Engineer: The target is bacterial D-aminoacyl-tRNA deacylase, and the binder is a 118-residue nanobody, numbered sequentially rather than by an antibody scheme.

Target: MRTLVQRVTQAAVTVDSRTVGSIERGLLVFVGVGREDTVDEAEWLAKRVAGLRVFETPDGKMNLSVNEVGGSVLAVPQFTLYGECRKGMRPDFINAAPPDAARPVFDAFVDALRREKATVATGAFREHMHVTLVNDGPVTLWIERAHAASGAQAPVGVQ

Starting design: QVQLVESGGGLVQAGGSLRLSCAASGSTSGIQPQGWYRQAPGKERELVAAIDGEESYTYYADSVKGRFTISRDNAKNTVYLQMNSLKPEDTAVYYCAARDKATKRTYWGQGTQVTVSS

The two are predicted to dock like this:
Amino acid sequence: MRTLVQRVTQAAVTVDSRTVGSIERGLLVFVGVGREDTVDEAEWLAKRVAGLRVFETPDGKMNLSVNEVGGSVLAVPQFTLYGECRKGMRPDFINAAPPDAARPVFDAFVDALRREKATVATGAFREHMHVTLVNDGPVTLWIERAHAASGAQAPVGVQ
Amino acid sequence: QVQLVESGGGLVQAGGSLRLSCAASGSTSGIQPQGWYRQAPGKERELVAAIDGEESYTYYADSVKGRFTISRDNAKNTVYLQMNSLKPEDTAVYYCAARDKATKRTYWGQGTQVTVSS
């Protein structure tokens, strides 16, 4: 499961010129679900995202989580995070979970964020979305959790 | 040059109240007081409370939630810390901080002593 996390002053998702989710200060999180991903990967990543200390204190240090600054999370389903771009110029997405398999795992990620006390808005599954954002920093982080079926190895960003 | 001047510190009995003020003066364009830190003897400086001037949200350390309130007067370029139900463990030097986002410099006041007697 893959997340691209951006610190934002505001972000919104529109579908057919209608806002389906928006936040002020917080985190915009693009969420890709892989073929082998389960609720376990979603819960682990949700805990990491909710606790991620990327908001600055007055001394300029990144010391605060999204909850500590009273911010929100906008979670957007994004299967294209599984795009394979090293072979030819057309990306393939063979490792992305199909929509019917991805939705329960995405929903588990959102539910886990709410259990971590985050305020969460969402995009729309299977829609053509327009995403607007102001990245504040910029701060952009890639956080992923691979399903550990073949062996125990911590992915990037595990503490 | 920006100068931060803290005031309102002193000696108070446990359960008492104090109000700290921090005024910014000098060449203050784009620089506003944003937070209060404290340092007790033998401890590292810790963030107590912060306020975002544009978005009006606040942060409080867990040790002071419900007892301390940060506020701002933008016309006076001043930040306040109302400290209620004071405890001996609140004894520290309290420092005001202001961050210049353009230069990424943090300005500090000289500090004001708060002493809470049991």
């Amino acid at each position: 499961m893959r997340t691209l996390v951006q610190r934002v002053t505001q972000a919104a998702v529109t579908v057919d010129s209608r806002t389906v989710g928006s936040i002020e200060r917080g985190l915009l999180v693009f969420v890709g679900v892989g073929r082998e991903d389960t609720v376990d990967e979603a819960e682990w990543l949700a805990k990491r995202v909710a606790g991620l200390r990327v908001f600055e204190t007055p001394d300029g240090k990144m010391n605060l989580s999204v909850n500590e600054v009273g911010g929100s999370v906008l979670a957007v389903p994004q299967f294209t995070l599984y795009g394979e771009c090293r072979k030819g110029m057309r990306p393939d997405f063979i490792n992305a979970a199909p929509p019917d398999a991805a939705r329960p795992v995405f929903d588990a990620f959102v539910d886990a964020l709410r259990r971590e006390k985050a305020t969460v808005a969402t995009g729309a599954f299977r829609e053509h979305m327009h995403v607007t954002l102001v990245n504040d920093g910029p701060v952009t982080l890639w956080i992923e959790r691979a399903h550990a079926a073949s062996g125990a190895q911590a992915p990037v960003g595990v503490q | 040059q920006v100068q931060l001047v803290e005031s309102g510190g002193g000696l108070v009995q446990a359960g008492g109240s104090l109000r700290l003020s921090c005024a910014a003066s000098g060449s203050t364009s784009g620089i506003q007081p944003q937070g209060w830190y404290r340092q007790a003897p033998g401890k590292e400086r810790e963030l107590v409370a912060a306020i975002d001037g544009e978005e009006s949200y606040t942060y409080y350390a867990d040790s002071v939630k419900g007892r301390f309130t940060i506020s701002r007067d933008n016309a006076k370029n001043t930040v306040y810390l109302q400290m209620n139900s004071l405890k001996p463990e609140d004894t520290a030097v309290y420092y005001c901080a202001a961050r210049d986002k353009a230069t990424k410099r943090t300005y500090w006041g000289q500090g004001t002593q708060v002493t809470v007697s049991s």

How does the design sit?

Analyst: It wraps around the target's E56–G60 loop. Binder Q34, Y37, A50 and R99 surround target P58, L47 meets T57, and W108 meets D59. Binder Y37 and T106 hydrogen-bond to the loop's backbone. Alongside, in CDR2, D52 forms a salt bridge with target R25, Y57 rests on R25 and V69, and Y59 on L64 and E68. All structures and outcomes here are model predictions, untested by experiment.

Engineer: With that as the template, our best design so far, what do D52→E, Y57→V and Y59→R do to binding?

Analyst: They weaken predicted binding greatly. The candidate has no reliable pose, so its contacts are unknown. It lengthens the acid paired with target R25 and removes both CDR2 tyrosine rings, which may leave target L64 and V69 poorly covered.

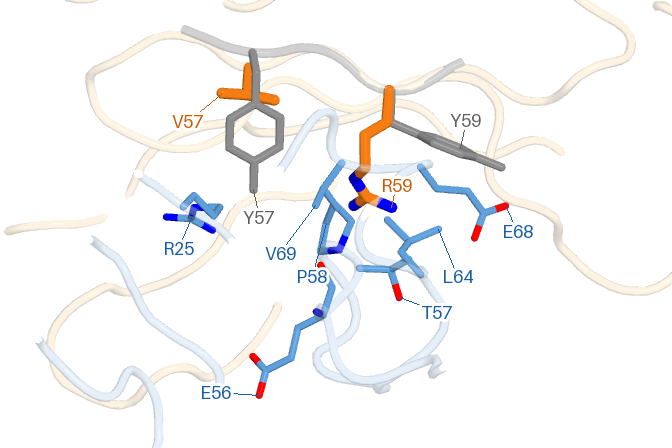
Binder Y59→R and Y57→V on the earlier pose near target R25, L64, E68 and V69, with old side chains gray, new ones orange and target residues blue. Each close-up shows one of several predicted models, with close polar atoms joined by dashes; the description keeps to bonds found in a majority of the models.

Engineer: Compared with the template, does Y57→F with Y59→R improve binding?

Analyst: No, predicted binding declines sharply, again without a trustworthy pose. Phenylalanine keeps the ring that meets target R25 and V69, so suspicion falls on arginine replacing the ring against L64, though neither substitution is isolated.

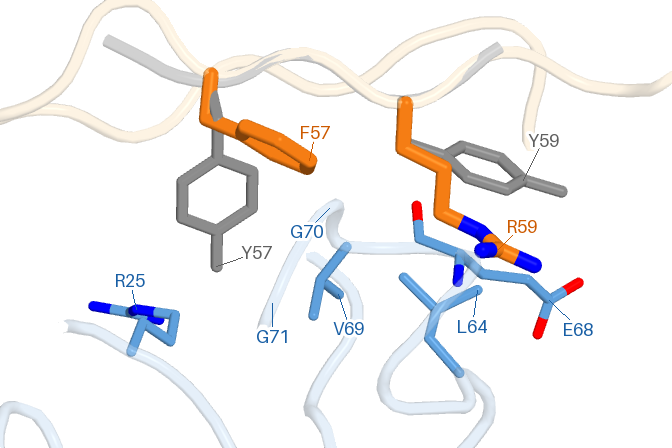
Y57→F and Y59→R laid onto the earlier pose, near target R25, L64, E68 and V69.

Engineer: Should I worry that E55→D with Y57→G might wreck binding?

Analyst: Binding is predicted to worsen, yes, and the placement is uncertain. Binder E55 only grazes target R25, whereas Y57 lies against R25 and V69, so losing that whole side chain seems the likelier cost.

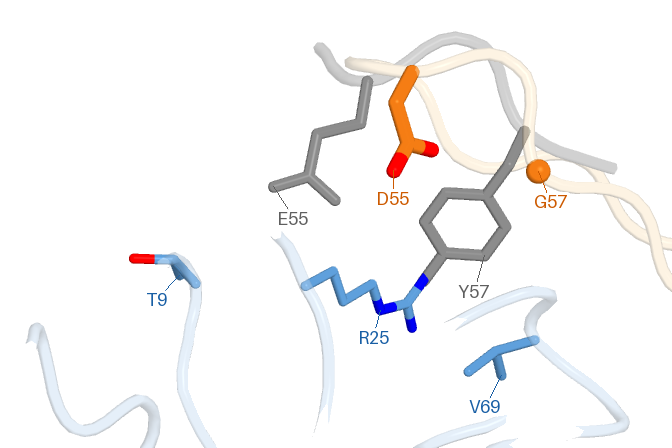
Y57→G and E55→D with target T9, R25 and V69.

Engineer: Where does R99→Y with T106→Y land relative to the template?

Analyst: Far below it in the predictions, with no dependable pose. In the template, these CDR3 residues fit against target P58, D59 and G60, and T106 hydrogen-bonds to the P58 backbone. Two rigid rings may not fit there.

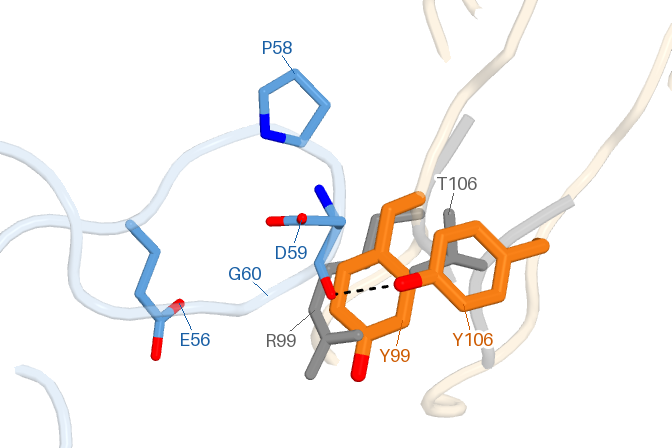
R99→Y and T106→Y with target E56, P58, D59 and G60.

Engineer: Might D52→G with A97→E be expected to bind more poorly?

Analyst: Yes, much poorer binding is expected, and no clear pose emerges. Glycine gives up the salt bridge to target R25, while glutamate puts a charge where binder A97 brushes the nonpolar P58. Either could hurt.

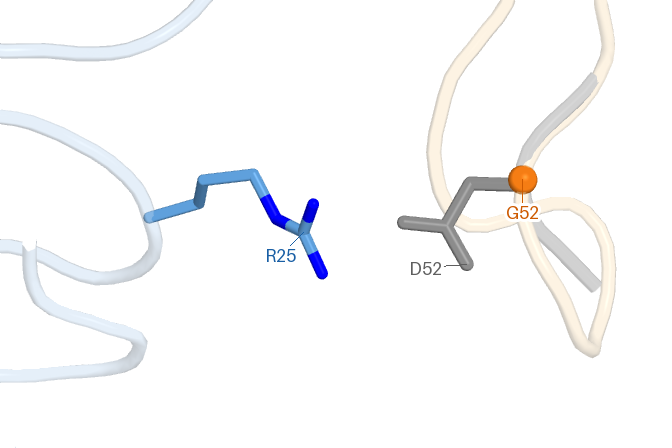
D52→G laid onto the earlier pose, beside target R25.

Engineer: Do E55→N and T106→K make a weaker binder?

Analyst: Yes, a much weaker one as modelled, with its position unresolved. Asparagine removes a negative charge near target R25. Lysine replaces the short hydroxyl-bearing side chain at target P58 and D59, and may be too long despite the nearby acid.

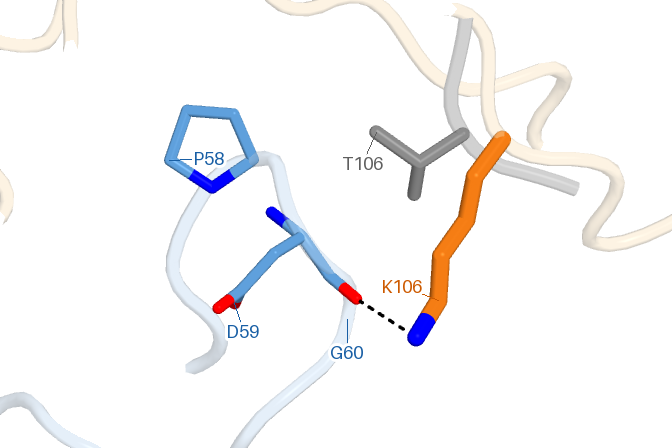
T106→K with target P58, D59 and G60.

Engineer: What do P33→L and T106→S do to binding?

Analyst: They strengthen predicted binding, and this becomes the template. In CDR1, P33 has no lasting contact, but L33 reaches target E56, T57 and P58, plausibly burying more of the loop. S106 keeps threonine's contacts. Binder Y37 gains a hydrogen bond to target D59, while Q34 loses touch with P58.

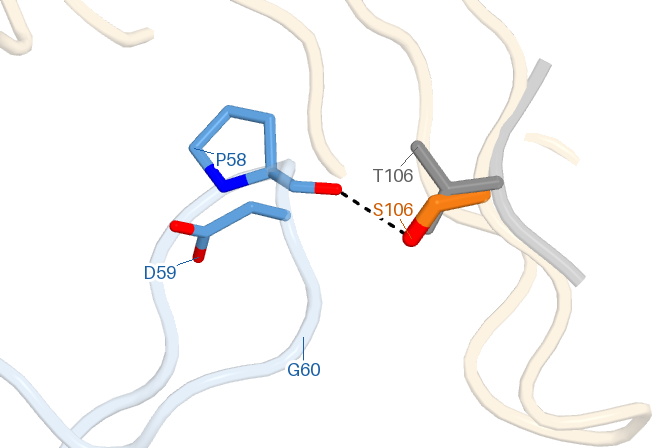
T106→S with target P58, D59 and G60.

Engineer: Against that template, do L33→R, Y59→F and S106→D improve binding?

Analyst: No, computed binding falls steeply, and the pose cannot be trusted. Arginine puts a charge where leucine covers target T57 and P58, aspartate sits where it could repel target D59, and phenylalanine drops a hydroxyl near E68. Their shares can't be separated.

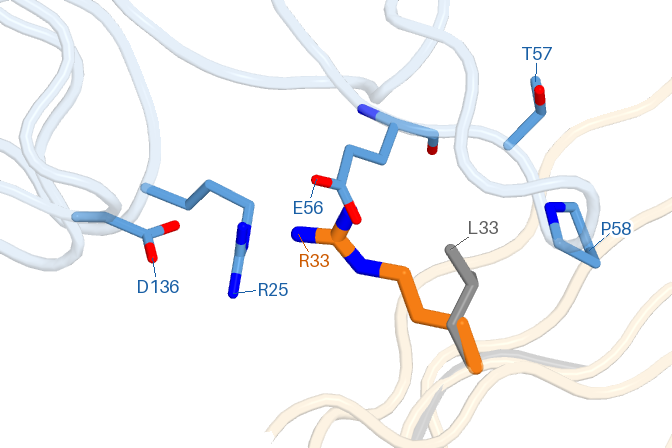
L33→R laid onto the earlier pose, among target R25, E56, T57, P58 and D136.

Engineer: Is there reason to fear E54→G, S56→G and S106→T?

Analyst: No, they seem to leave predicted binding alone, and the template stays. Binder positions 54 and 56 make no persistent contact before or after, and threonine meets target P58 and D59 as serine does. That hints that L33 accounts for the earlier gain.

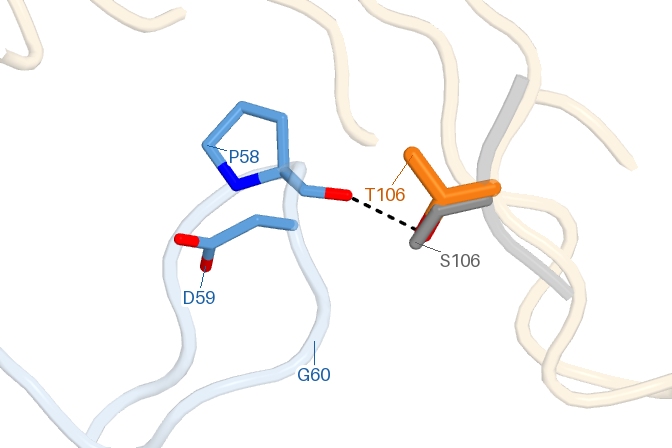
S106→T with target P58, D59 and G60.

Engineer: Where does the candidate with Y57→G, K101→G and A102→V land?

Analyst: Well below the template, by prediction. G57 loses the tyrosine's contacts with target R25 and V69, and binder L33 slips off E56. Position 102 stays out of contact. Removing K101 relieves a like-charge encounter with target R25, but any benefit is apparently outweighed.

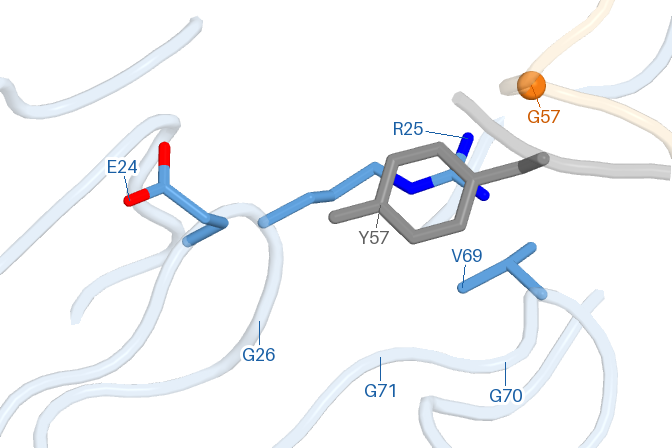
Y57→G with target E24, R25, V69 and G70.

Engineer: Should G35→D with Y57→R bind more poorly?

Analyst: Yes, it is expected to bind far more poorly. The nanobody adopts a different pose, with its D35 pairing with target R35 and its R57 making no stable contact. An acid where glycine skims target P58, or an arginine facing target R25, could disfavor the original arrangement.

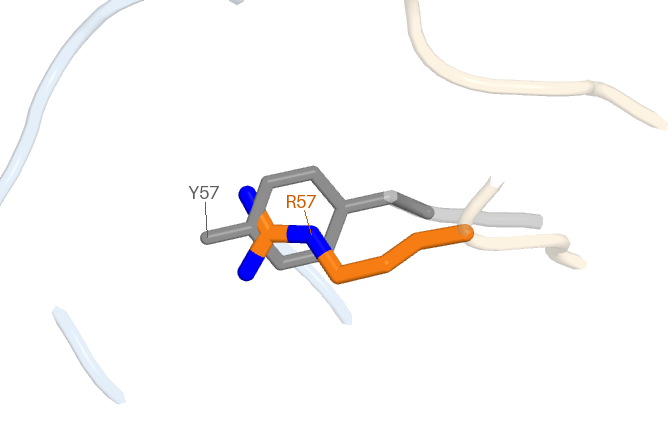
Y57→R with the old binder laid onto the new pose, and no target residue near enough to draw.

Engineer: Does G35→I with A50→Y make this a weaker binder?

Analyst: Yes, a far weaker one in the model, with no convincing pose. Both of these small binder residues border target P58, so enlarging them probably crowds the space the proline occupies.

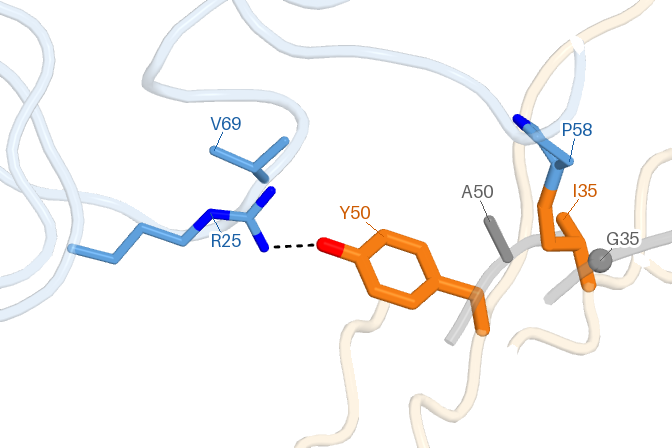
A50→Y and G35→I with target R25, P58 and V69.

Engineer: What do D52→W, E54→R and E55→D do to binding?

Analyst: They strengthen it in the predictions, and all three enter the template. W52 trades the salt bridge for broad contact with target R25, L64 and V69. D55 takes over pairing with R25, and R54 pairs with target E24, both from previously idle positions. Binder K101 leaves R25 and pairs with D136, and L47 reaches P58, while L33 loses E56 and Y57 loses R25. The gain may come from covering nonpolar surface while still satisfying R25, but no single substitution can be credited.

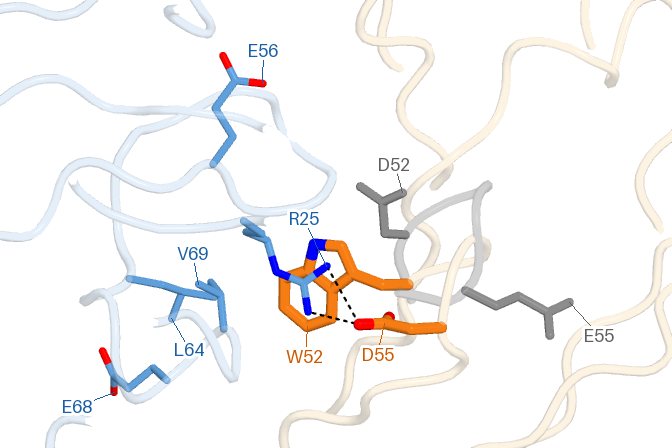
D52→W and E55→D with target R25, E56, L64, E68 and V69.

Engineer: Does L33→F with A98→F improve on that template?

Analyst: No, predicted binding drops heavily, leaving no credible pose. Binder L33 already fits against target T57 and P58, and A98 lies at the edge of P58. Two phenylalanines may overfill that space.

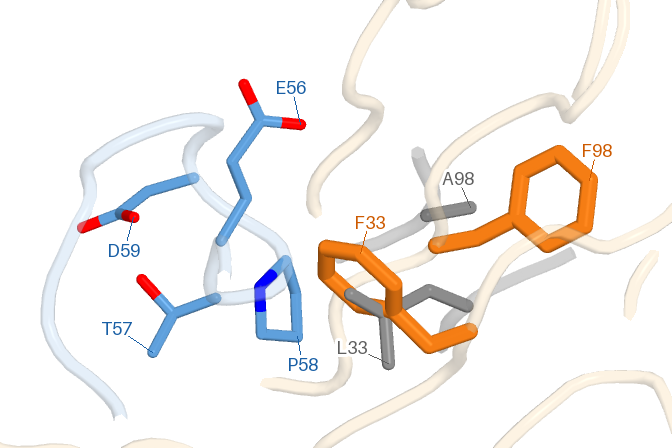
L33→F and A98→F with target E56, T57, P58 and D59.

Engineer: Could Q32→K with G53→F wreck binding?

Analyst: No, the pair is predicted to enhance it, and both join the template. Neither position holds a contact with the target before or after. Binder S106 gains a hydrogen bond to the target D59 backbone, but the contacts don't explain how these substitutions help.

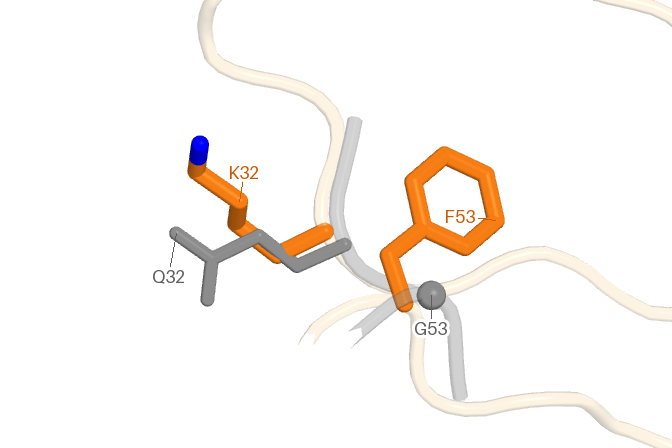
Q32→K and G53→F, with no target residue near enough to draw.

Engineer: Where does L33→F with S106→R land relative to the template?

Analyst: Far below it, as computed. F33 still touches target T57 and P58. R106 keeps its contacts with D59 but loses the hydrogen bond to the P58 backbone, and binder R99 also comes off P58. Binder K101 moves away from the like-charged target R7, yet the looser hold on the proline seems to matter more.

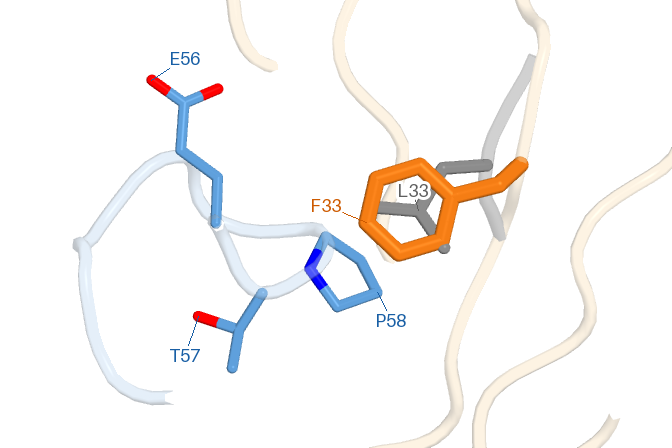
L33→F with target E56, T57 and P58.

Engineer: Might Y57→E with A97→F bind more poorly?

Analyst: Yes, much poorer binding is expected, with no settled pose. Glutamate replaces a ring lying on target V69 and G70 with a charge, and phenylalanine adds bulk beside P58. Both are plausible causes.

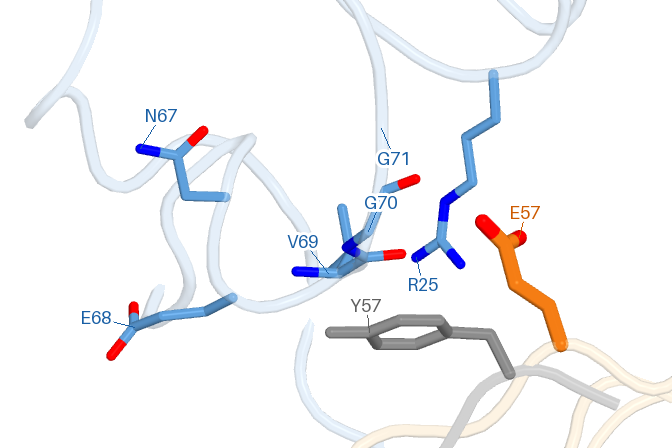
Y57→E with target R25, E68, V69 and G70.

Engineer: Which design is best overall?

Analyst: The template carrying Q32→K, P33→L, D52→W, G53→F, E54→R, E55→D and T106→S. It is predicted to bind far better than the start, with a confidently modelled interface.

Final design: QVQLVESGGGLVQAGGSLRLSCAASGSTSGIKLQGWYRQAPGKERELVAAIWFRDSYTYYADSVKGRFTISRDNAKNTVYLQMNSLKPEDTAVYYCAARDKATKRSYWGQGTQVTVSS

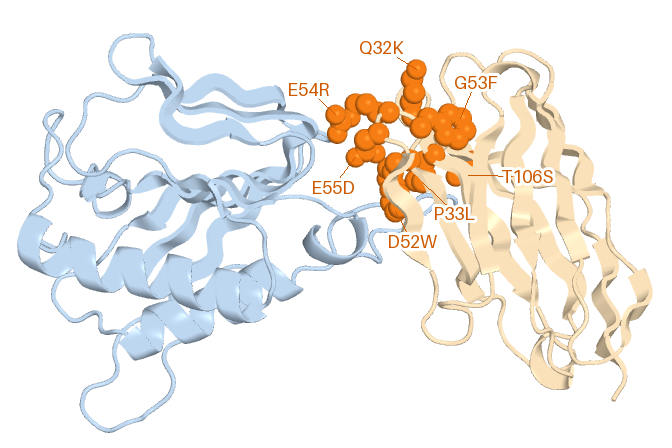
The final complex, with the target pale blue, the binder pale orange and side chains that differ from the start as orange spheres.

Engineer: So what does this target want from a binder?

Analyst: The predictions favor a snug enclosure for target P58 and D59, built from binder L33, Y37, L47, A50, R99 and W108, with serine or threonine at 106 hydrogen-bonding to the loop's backbone. Next to that, they favor aromatic residues at binder 52, 57 and 59 over target L64, V69 and their neighbors. Around the rim they favor complementary charges: binder R54 with target E24, D55 with R25, R99 with E56, and K101 with D136, though K101 also sits near the positive R7. K32 and F53 are worth keeping, for unexplained reasons.

They disfavor enlarging the small binder residues at 35, 50, 97 and 98, putting arginine or phenylalanine at 33, placing bulk or charge at 106, and replacing either Y57 or Y59. Every candidate changes several residues, so these are recurring patterns rather than isolated effects.